# Reading a minibinder interface on a DUF371 domain-containing protein

The starting design is an 81-residue minibinder that lays several strands and their neighboring loops against a loop-rich surface of its target, a DUF371 domain-containing protein. Nothing here is measured in a laboratory: every structure and every effect on binding is a computed prediction.

Target sequence: MDDAHTETVRARGHENVRGEHESTFEVTSDDWLTPAGDCILAVDADRTPADFSAEFVAACRDRNTTITARLEVAPVGSNGEAEPLVETITGRGDPELTFESDRSLVGRTSDYVDDRTVLVEADSAAVDVDRELVAALAEGADVTLTLTVE

Starting binder sequence: QEIDSSFDPKTRELTVEKLTGPLSPVPARPLKVPGIPPDGSQPFRFESNGESYMLFVDLEKKTLSIAAKSNPKKAETKKLN

Predicted starting complex, target first:
């Protein structure tokens, strides 16, 4: 049974993942990606902000909370034999967060909020994600995103 | 090279009067892209004539990039006026 302060999204990489956007990262339920979308790290997300629990959303709507995005990537062909690649991005909550998007989620280094924003004032963006992890995403690896609010 | 566009900073909506080019749709009416974020290109997704598009607006660089799902590796980039 999931903690009311945790949400999990499963997705996968894509050959067109670049991970080069300087101020955001994004995970989308779309099944395709153009290289011009350099914030997008994963496609085929099985859940979006609109699917998150009311308790999680309420906890995130507070500027004094910390929201952590943990990306865990299973390299293609590992069959569990290689250690997973992990990246953690940390930002804060905000009373303006809506969690209304049914399409994608975005973390931002800015404090801008729209319906897809799940954390603001992030300590890093797509460009800061480890390049080995991005390369695994570009090979189509499965990814689990875990959002935790504290 | 510039496209005919206007941005309303109160609504953060970009209106694009015409998109032209080999990979771009020719919409019957102006394309309205709501909620342009200040921190760079974020996808706006739309359908036209049975094709899916991703459109990215960067107000700092004054660019608009567009790609079609049928040819995702080729994006067209245009300058905003």
């Amino acid at each position: 049974m999931d903690d009311a302060h945790t949400e999990t999204v499963r997705a996968r990489g894509h050959e067109n993942v670049r991970g080069e956007h300087e101020s955001t990262f994004e995970v989308t339920s779309d099944d395709w990606l153009t290289p011009a979308g350099d914030c997008i790290l994963a496609v085929d997300a099985d859940r979006t902000p609109a699917d998150f629990s009311a308790e999680f959303v309420a906890a995130c709507r507070d500027r004094n909370t910390t929201i952590t995005a943990r990306l865990e990537v299973a390299p293609v062909g590992s069959n569990g034999e290689a250690e997973p690649l992990v990246e953690t991005i940390t930002g804060r909550g905000d009373p303006e967060l809506t969690f209304e998007s049914d399409r994608s989620l975005v973390g931002r280094t800015s404090d801008y909020v729209d319906d897809r924003t799940v954390l603001v004032e992030a300590d890093s963006a797509a460009v800061d994600v480890d390049r080995e992890l991005v390369a695994a995403l570009a090979e189509g690896a499965d990814v689990t995103l875990t959002l935790t609010v504290e | 090279q510039e496209i005919d566009s206007s941005f309303d900073p109160k609504t953060r909506e970009l209106t694009v009067e015409k998109l032209t080019g080999p990979l771009s749709p020719v919409p019957a009416r102006p394309l309205k892209v709501p909620g342009i974020p200040p921190d760079g290109s974020q996808p706006f997704r739309f359908e036209s004539n049975g094709e899916s598009y991703m459109l990215f607006v960067d107000l700092e660089k004054k660019t608009l990039s567009i790609a079609a799902k049928s040819n995702p590796k080729k994006a067209e980039t245009k300058k905003l006026n």

At one end, binder P37 and P38 rest against target Y112, while binder D39 forms a salt bridge with target R108 and hydrogen bonds with S110 and S23. Binder Q42 hydrogen-bonds to target T24, and binder R45 pairs with target E26 and D30, although it also lies near the positive R103 and R116.

Further along, binder M54, F56 and A67 cover the target loop from D30 to G37. Binder K69 and P72 both touch target W32, and binder K69 and K73 form salt bridges with target D31 and E15, respectively. Each trial mutates the template, meaning the best design so far.

## Trial 1: D to Y at position 39

Q: What happens with D to Y at position 39, in the binder loop facing target R108?

A: The variant is a poorer predicted binder, and the template stays. Tyrosine still lies against target S110 and makes a backbone hydrogen bond to R108, but loses the R108 salt bridge and the hydrogen bonds to S110 and S23. A neutral ring seems a poor substitute for a compact carboxylate here.

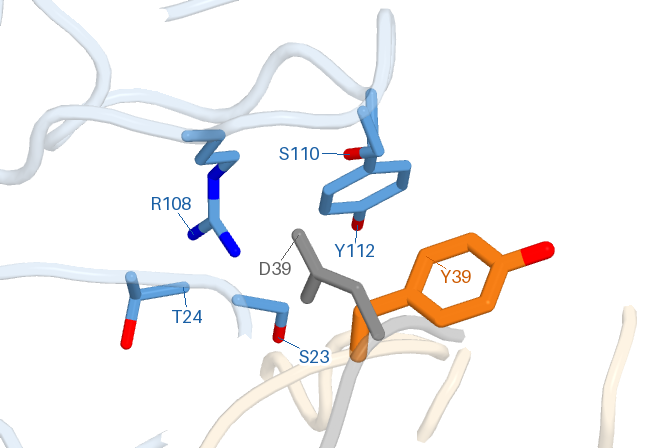
D to Y at position 39, with the old side chain in gray, the new one in orange, and target S23, T24, R108, S110 and Y112 in blue. Dashes in these pictures mark polar contacts in a single prediction; the text counts only contacts that most of the models share.

## Trial 2: S to T at position 6

Q: Does S to T at position 6, in the binder's first strand, matter?

A: Predicted binding is about the same, and the mutation is not kept. Neither residue has a lasting contact with the target, so the added methyl group presumably has nothing to engage.

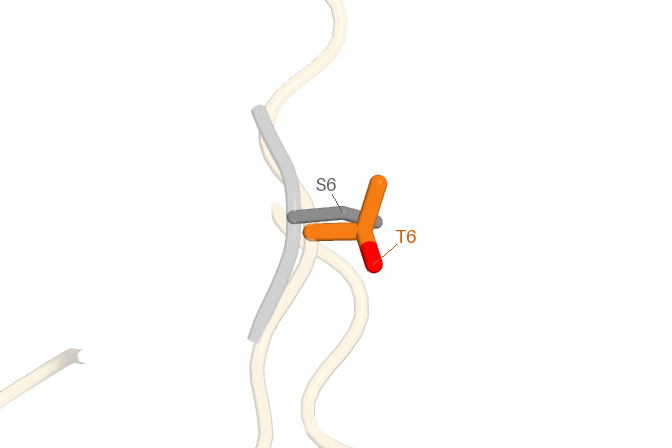
S to T at position 6, with no target residue near enough to be drawn.

## Trial 3: R to Y at position 12

Q: How about R to Y at position 12, in the second strand?

A: This gives a poorer predicted binder and is set aside. The arginine only grazes target Y112, and tyrosine finds no stable partner. So small a change in contacts does not fully explain the result.

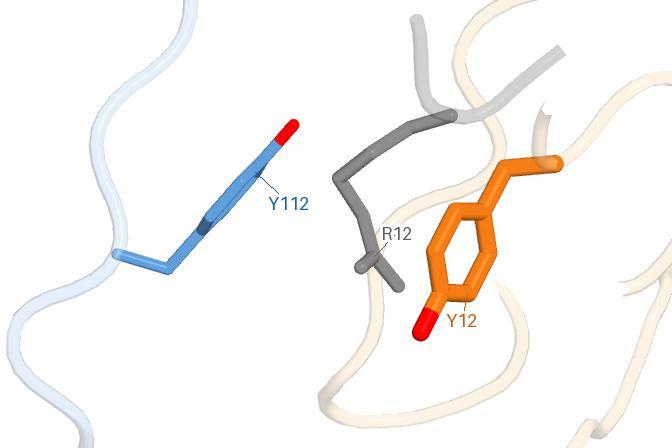
R to Y at position 12, shown with target Y112.

## Trial 4: S to V at position 41

Q: What does S to V at position 41 do, in the loop that carries binder D39?

A: It makes a better predicted binder, which becomes the template. Serine merely brushes target H21, D38 and C39, whereas valine settles against C39 and makes a backbone hydrogen bond to target R116. A small nonpolar side chain plausibly suits the cysteine and helps seat the loop.

Other contacts shift too. Binder R12 now rests on target Y112, binder D58 hydrogen-bonds to target H21, and the backbone hydrogen bond of binder D39 moves from target S23 to R108.

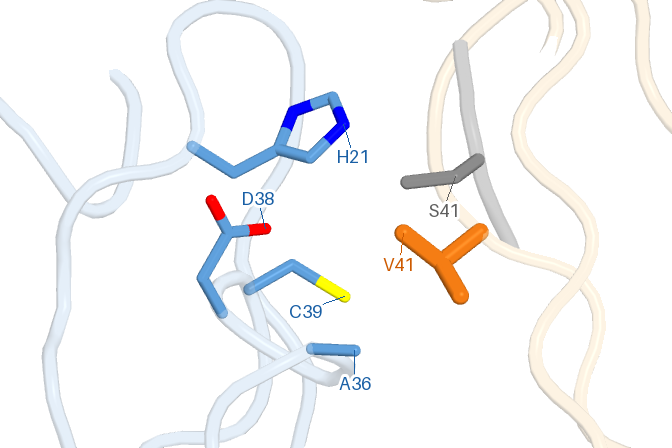
S to V at position 41, shown with target H21, A36, D38 and C39.

## Trial 5: I to V at position 36, Q to R at position 42, A to L at position 67

Q: What follows from I to V at position 36 in a loop, Q to R at position 42 in strand 4, and A to L at position 67 in strand 6?

A: The result is a far poorer predicted binder, so none is kept. Binder V36, like isoleucine, hardly reaches target Y112. Binder L67 gains packing against target W32 and T34, but R42 loses glutamine's hydrogen bond to target R116. The salt bridge from binder K69 to target D31 also goes. Arginine may be unwelcome beside another arginine, or leucine may displace its neighbors; the trial cannot separate these possibilities.

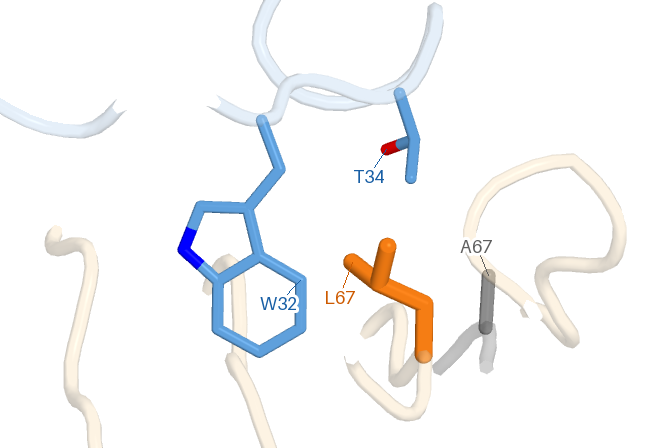
A to L at position 67, shown with target W32 and T34.

## Trial 6: D to L at position 39, P to V at position 43, A to Y at position 68

Q: How does the design fare with D to L at position 39 in the loop, P to V at position 43 in strand 4, and A to Y at position 68 in strand 6?

A: It is a far poorer predicted binder and is discarded. It cannot be placed reliably on the target, so its contacts are unknown. In the template, binder P43 skims target E26 and R116, and binder A68 skims target W32. Leucine cannot reproduce the aspartate's side-chain bonds to target R108 and S110, making it a plausible but unproven cause.

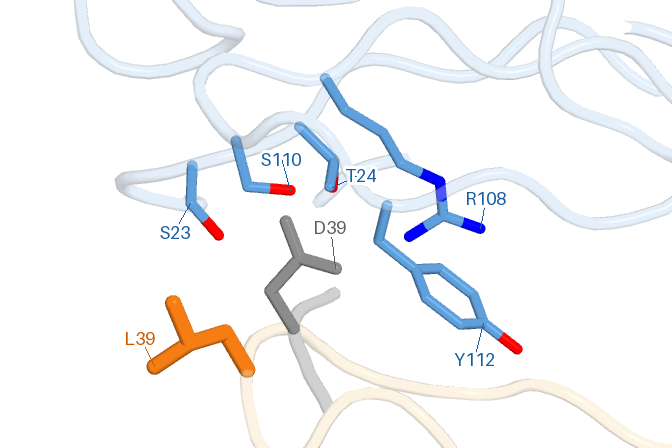
D to L at position 39, shown with target S23, T24, R108, S110 and Y112.

## Trial 7: P to K at position 37

Q: What is the effect of P to K at position 37, in the loop beside target Y112?

A: A far poorer predicted binder results, and proline stays. Lysine still leans on target Y112, although binder R12 no longer does. The contacts hardly account for so large a drop. Proline restricts its backbone, so it may help hold this loop in shape.

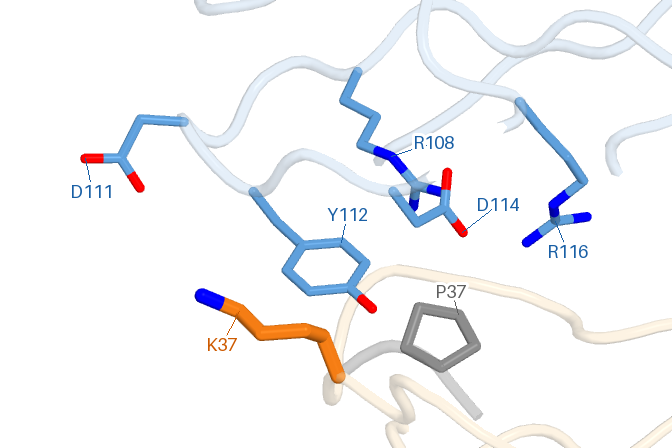
P to K at position 37, shown with target R108, D111, Y112, D114 and R116.

## Trial 8: M to V at position 54, A to R at position 68, K to E at position 73

Q: What if M to V at position 54 and A to R at position 68, both in strands, accompany K to E at position 73 in a loop?

A: Together they make a poorer predicted binder, leaving the template unchanged. Valine keeps methionine's contact with target W32 but loses D30, and binder R68 scarcely meets W32, much like alanine. Binder E73 gains a hydrogen bond to target N16, yet replaces the salt bridge to target E15 with neighboring negative charges. Repulsion probably contributes, though it is not tested alone.

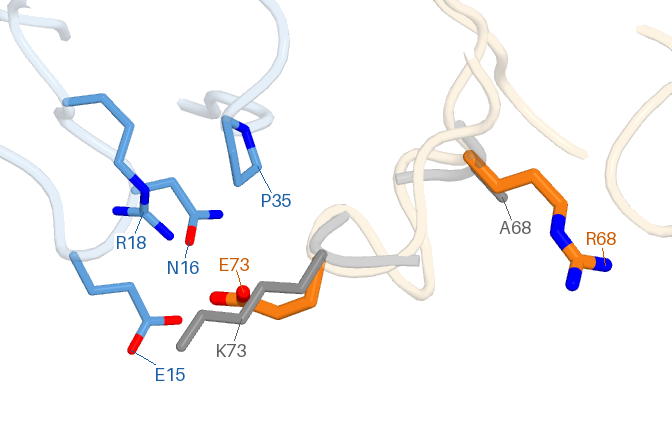
K to E at position 73 and A to R at position 68, shown with target E15, N16, R18 and P35.

## Trial 9: P to K at position 72

Q: Where does P to K at position 72, in the loop by target W32, leave the design?

A: It is neither a better nor a poorer predicted binder, and the template stands. Lysine gives up proline's contact with target W32 without finding another, and binder F56 loses its packing against target T34. Proline's contact therefore appears dispensable.

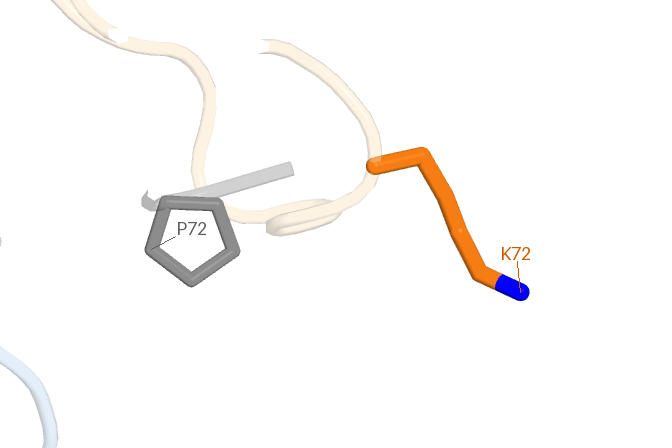
P to K at position 72, with the old binder laid onto the new pose and no target residue near enough to be drawn.

## Trial 10: D to E at position 39

Q: What comes of D to E at position 39, which keeps the charge and adds a methylene group?

A: The variant is a poorer predicted binder, so aspartate remains. Glutamate retains the backbone hydrogen bond to target R108 and the hydrogen bond to S110, but loses the R108 salt bridge, as tyrosine does. Binder R12 and E60 also lose contacts with target Y112 and S23, respectively. The site appears to need aspartate's length as well as its charge.

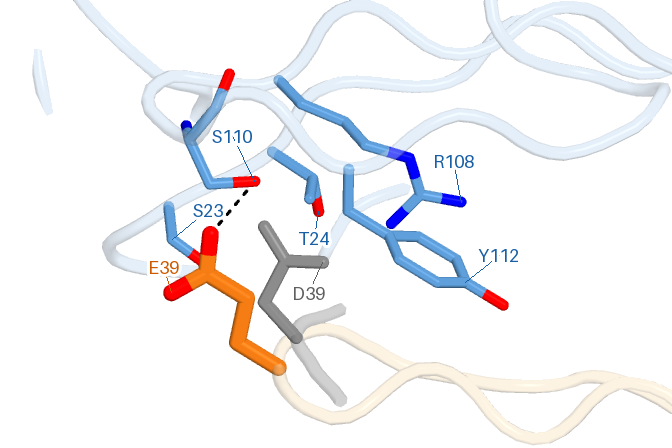
D to E at position 39, shown with target S23, T24, R108, S110 and Y112.

## Trial 11: R to Y at position 12

Q: How does R to Y at position 12 behave now that the template carries V41?

A: This time it yields a far poorer predicted binder and is again dropped. Here the arginine packs against target Y112, while tyrosine holds no contact. Binder K73 also stops packing against target E15. The larger penalty may reflect the arginine having more to lose in this template.

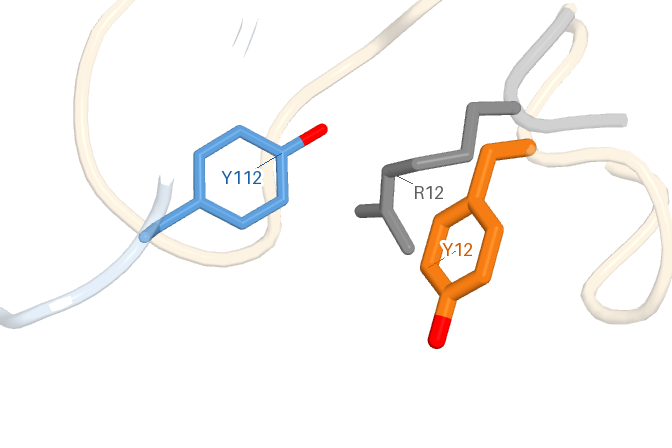
R to Y at position 12, shown with target Y112.

## Trial 12: P to S at position 72

Q: And what about P to S at position 72?

A: Serine gives a better predicted binder and joins the template. It preserves the contact with target W32, adds backbone hydrogen bonds to target N16 and T34, and makes a further hydrogen bond to N16. Binder A67 and A75 gain packing against target W32 and T34, respectively. Since lysine here brings no gain, the benefit likely comes from a small hydroxyl-bearing residue, beyond simply removing proline.

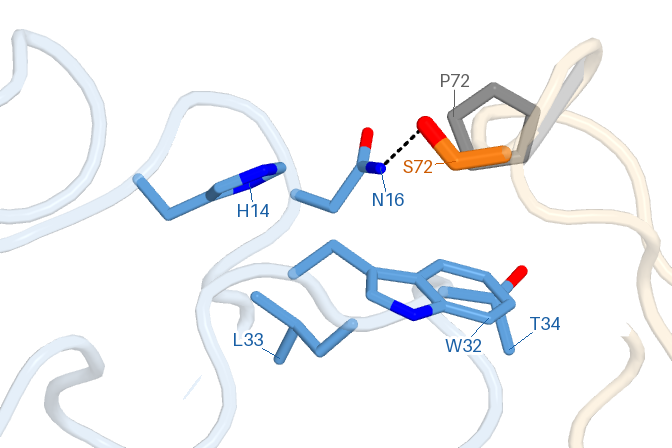
P to S at position 72, shown with target H14, N16, W32, L33 and T34.

## Trial 13: G to K at position 35

Q: What does G to K at position 35 do at a loop site with no lasting target contact?

A: It produces a poorer predicted binder and is not carried forward. Lysine gains a salt bridge with target D115, but hydrogen bonds from binder G40 to target S23 and from binder D58 to target H21 disappear. Glycine may permit a loop shape that is worth more than the new charge pair.

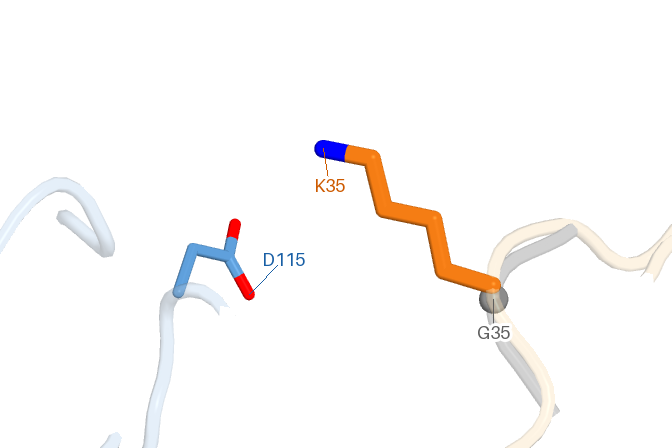
G to K at position 35, shown with target D115.

## Trial 14: S to Y at position 65

Q: How does the design respond to S to Y at position 65, in strand 6?

A: It becomes a far poorer predicted binder, and serine is retained. Serine lightly touches target A36, while the variant has no dependable placement from which to read contacts. One possibility is that the ring is too large for the space by this target loop.

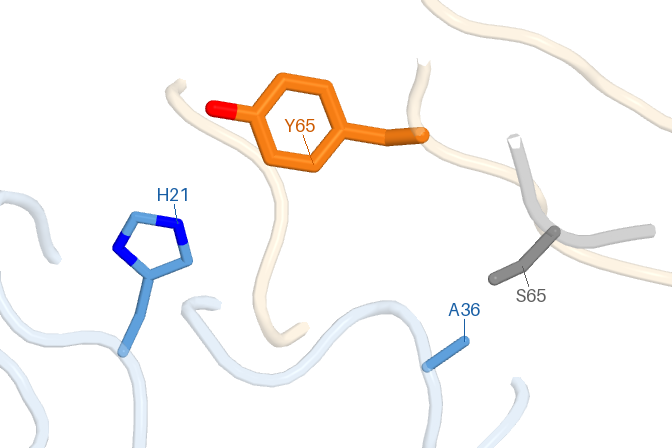
S to Y at position 65, with the variant laid onto the earlier design's pose beside target H21 and A36.

## Trial 15: R to H at position 12, R to A at position 45, A to I at position 67

Q: What happens when the strands receive R to H at position 12, R to A at position 45 and A to I at position 67?

A: The combination is a far poorer predicted binder, and the template holds. Its position on the target is too uncertain to assign contacts. In the template, binder R12 now only grazes target Y112, binder R45 pairs with target D30, and binder A67 fits against target W32 and T34. Losing the salt bridge or crowding that fit could each matter, but no mutation is isolated.

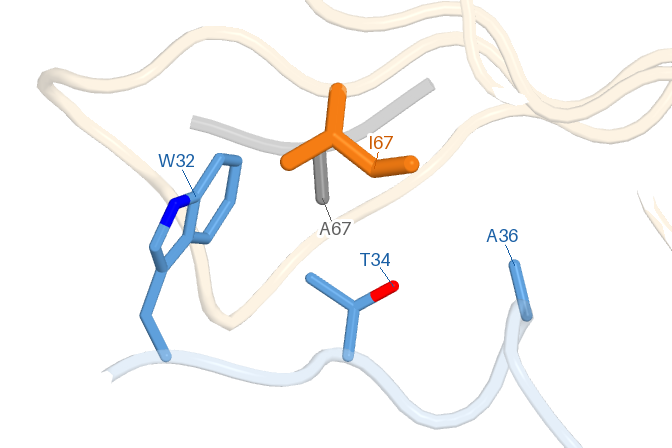
A to I at position 67, shown with target W32, T34 and A36.

## Trial 16: T to V at position 15, S to E at position 52, F to V at position 56

Q: What follows from T to V at position 15 in strand 2, with S to E at position 52 and F to V at position 56 in strand 5?

A: This is a better predicted binder, and all three mutations enter the template. Binder position 15 has no lasting target contact before or after. Binder E52 lies against target W32 and hydrogen-bonds to it, where serine hardly reaches; a carboxylate is a natural partner for the indole NH. Binder V56 touches target A36 in place of phenylalanine's T34 and G37.

Binder P43 also gains a backbone hydrogen bond to target R103, and binder M54 reaches target T34, while binder Q42 loses its bond to target R116. The credit belongs to the set as a whole.

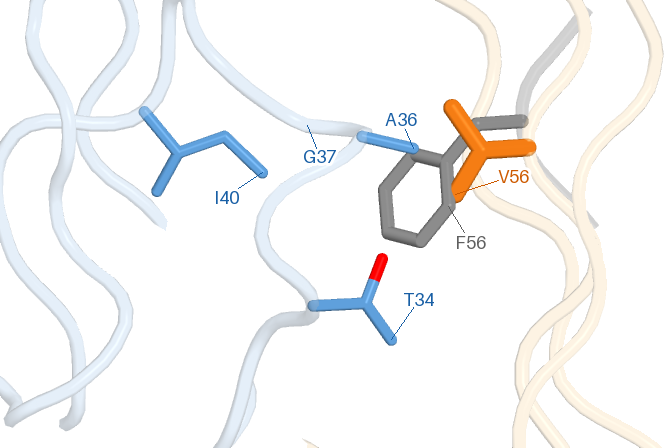
F to V at position 56, shown with target T34, A36, G37 and I40.

## The resulting design

The best design is the template from trial 16, a far better predicted binder than the start, with a confidently modelled interface. It carries T to V at position 15, S to V at position 41, S to E at position 52, F to V at position 56 and P to S at position 72.

Final binder sequence: QEIDSSFDPKTRELVVEKLTGPLSPVPARPLKVPGIPPDGVQPFRFESNGEEYMLVVDLEKKTLSIAAKSNSKKAETKKLN

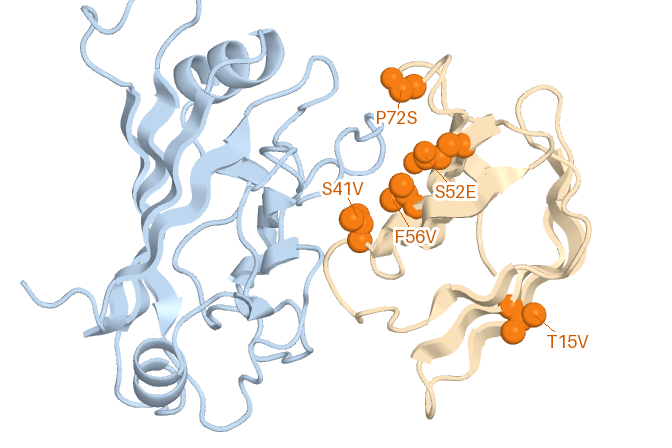
The whole final complex, with the target in pale blue, the binder in pale orange, and side chains that differ from the start as orange spheres.

## What this target wants from a binder

At one end, the predictions favor a binder loop with P37 and P38 against target Y112, aspartate at 39 for target R108 and S110, and a small nonpolar V41 against target C39. They also favor keeping binder G35 and R12.

At the other end, they favor surrounding target W32 with binder E52, M54, K69 and a small polar S72 that also bonds to target N16. Compact binder V56 and A67 meet target A36 and T34, while positive binder R45, K69 and K73 pair with target D30, D31 and E15. In this group, only position 72 is tested alone.

The predictions disfavor lengthening or neutralizing binder D39, lysine at 35 or 37, and tyrosine at 12 or 65. More tentatively, since the evidence comes from combined mutations, they argue against bulk at 67 or 68, arginine at 42, removing the charge at 45 and reversing it at 73.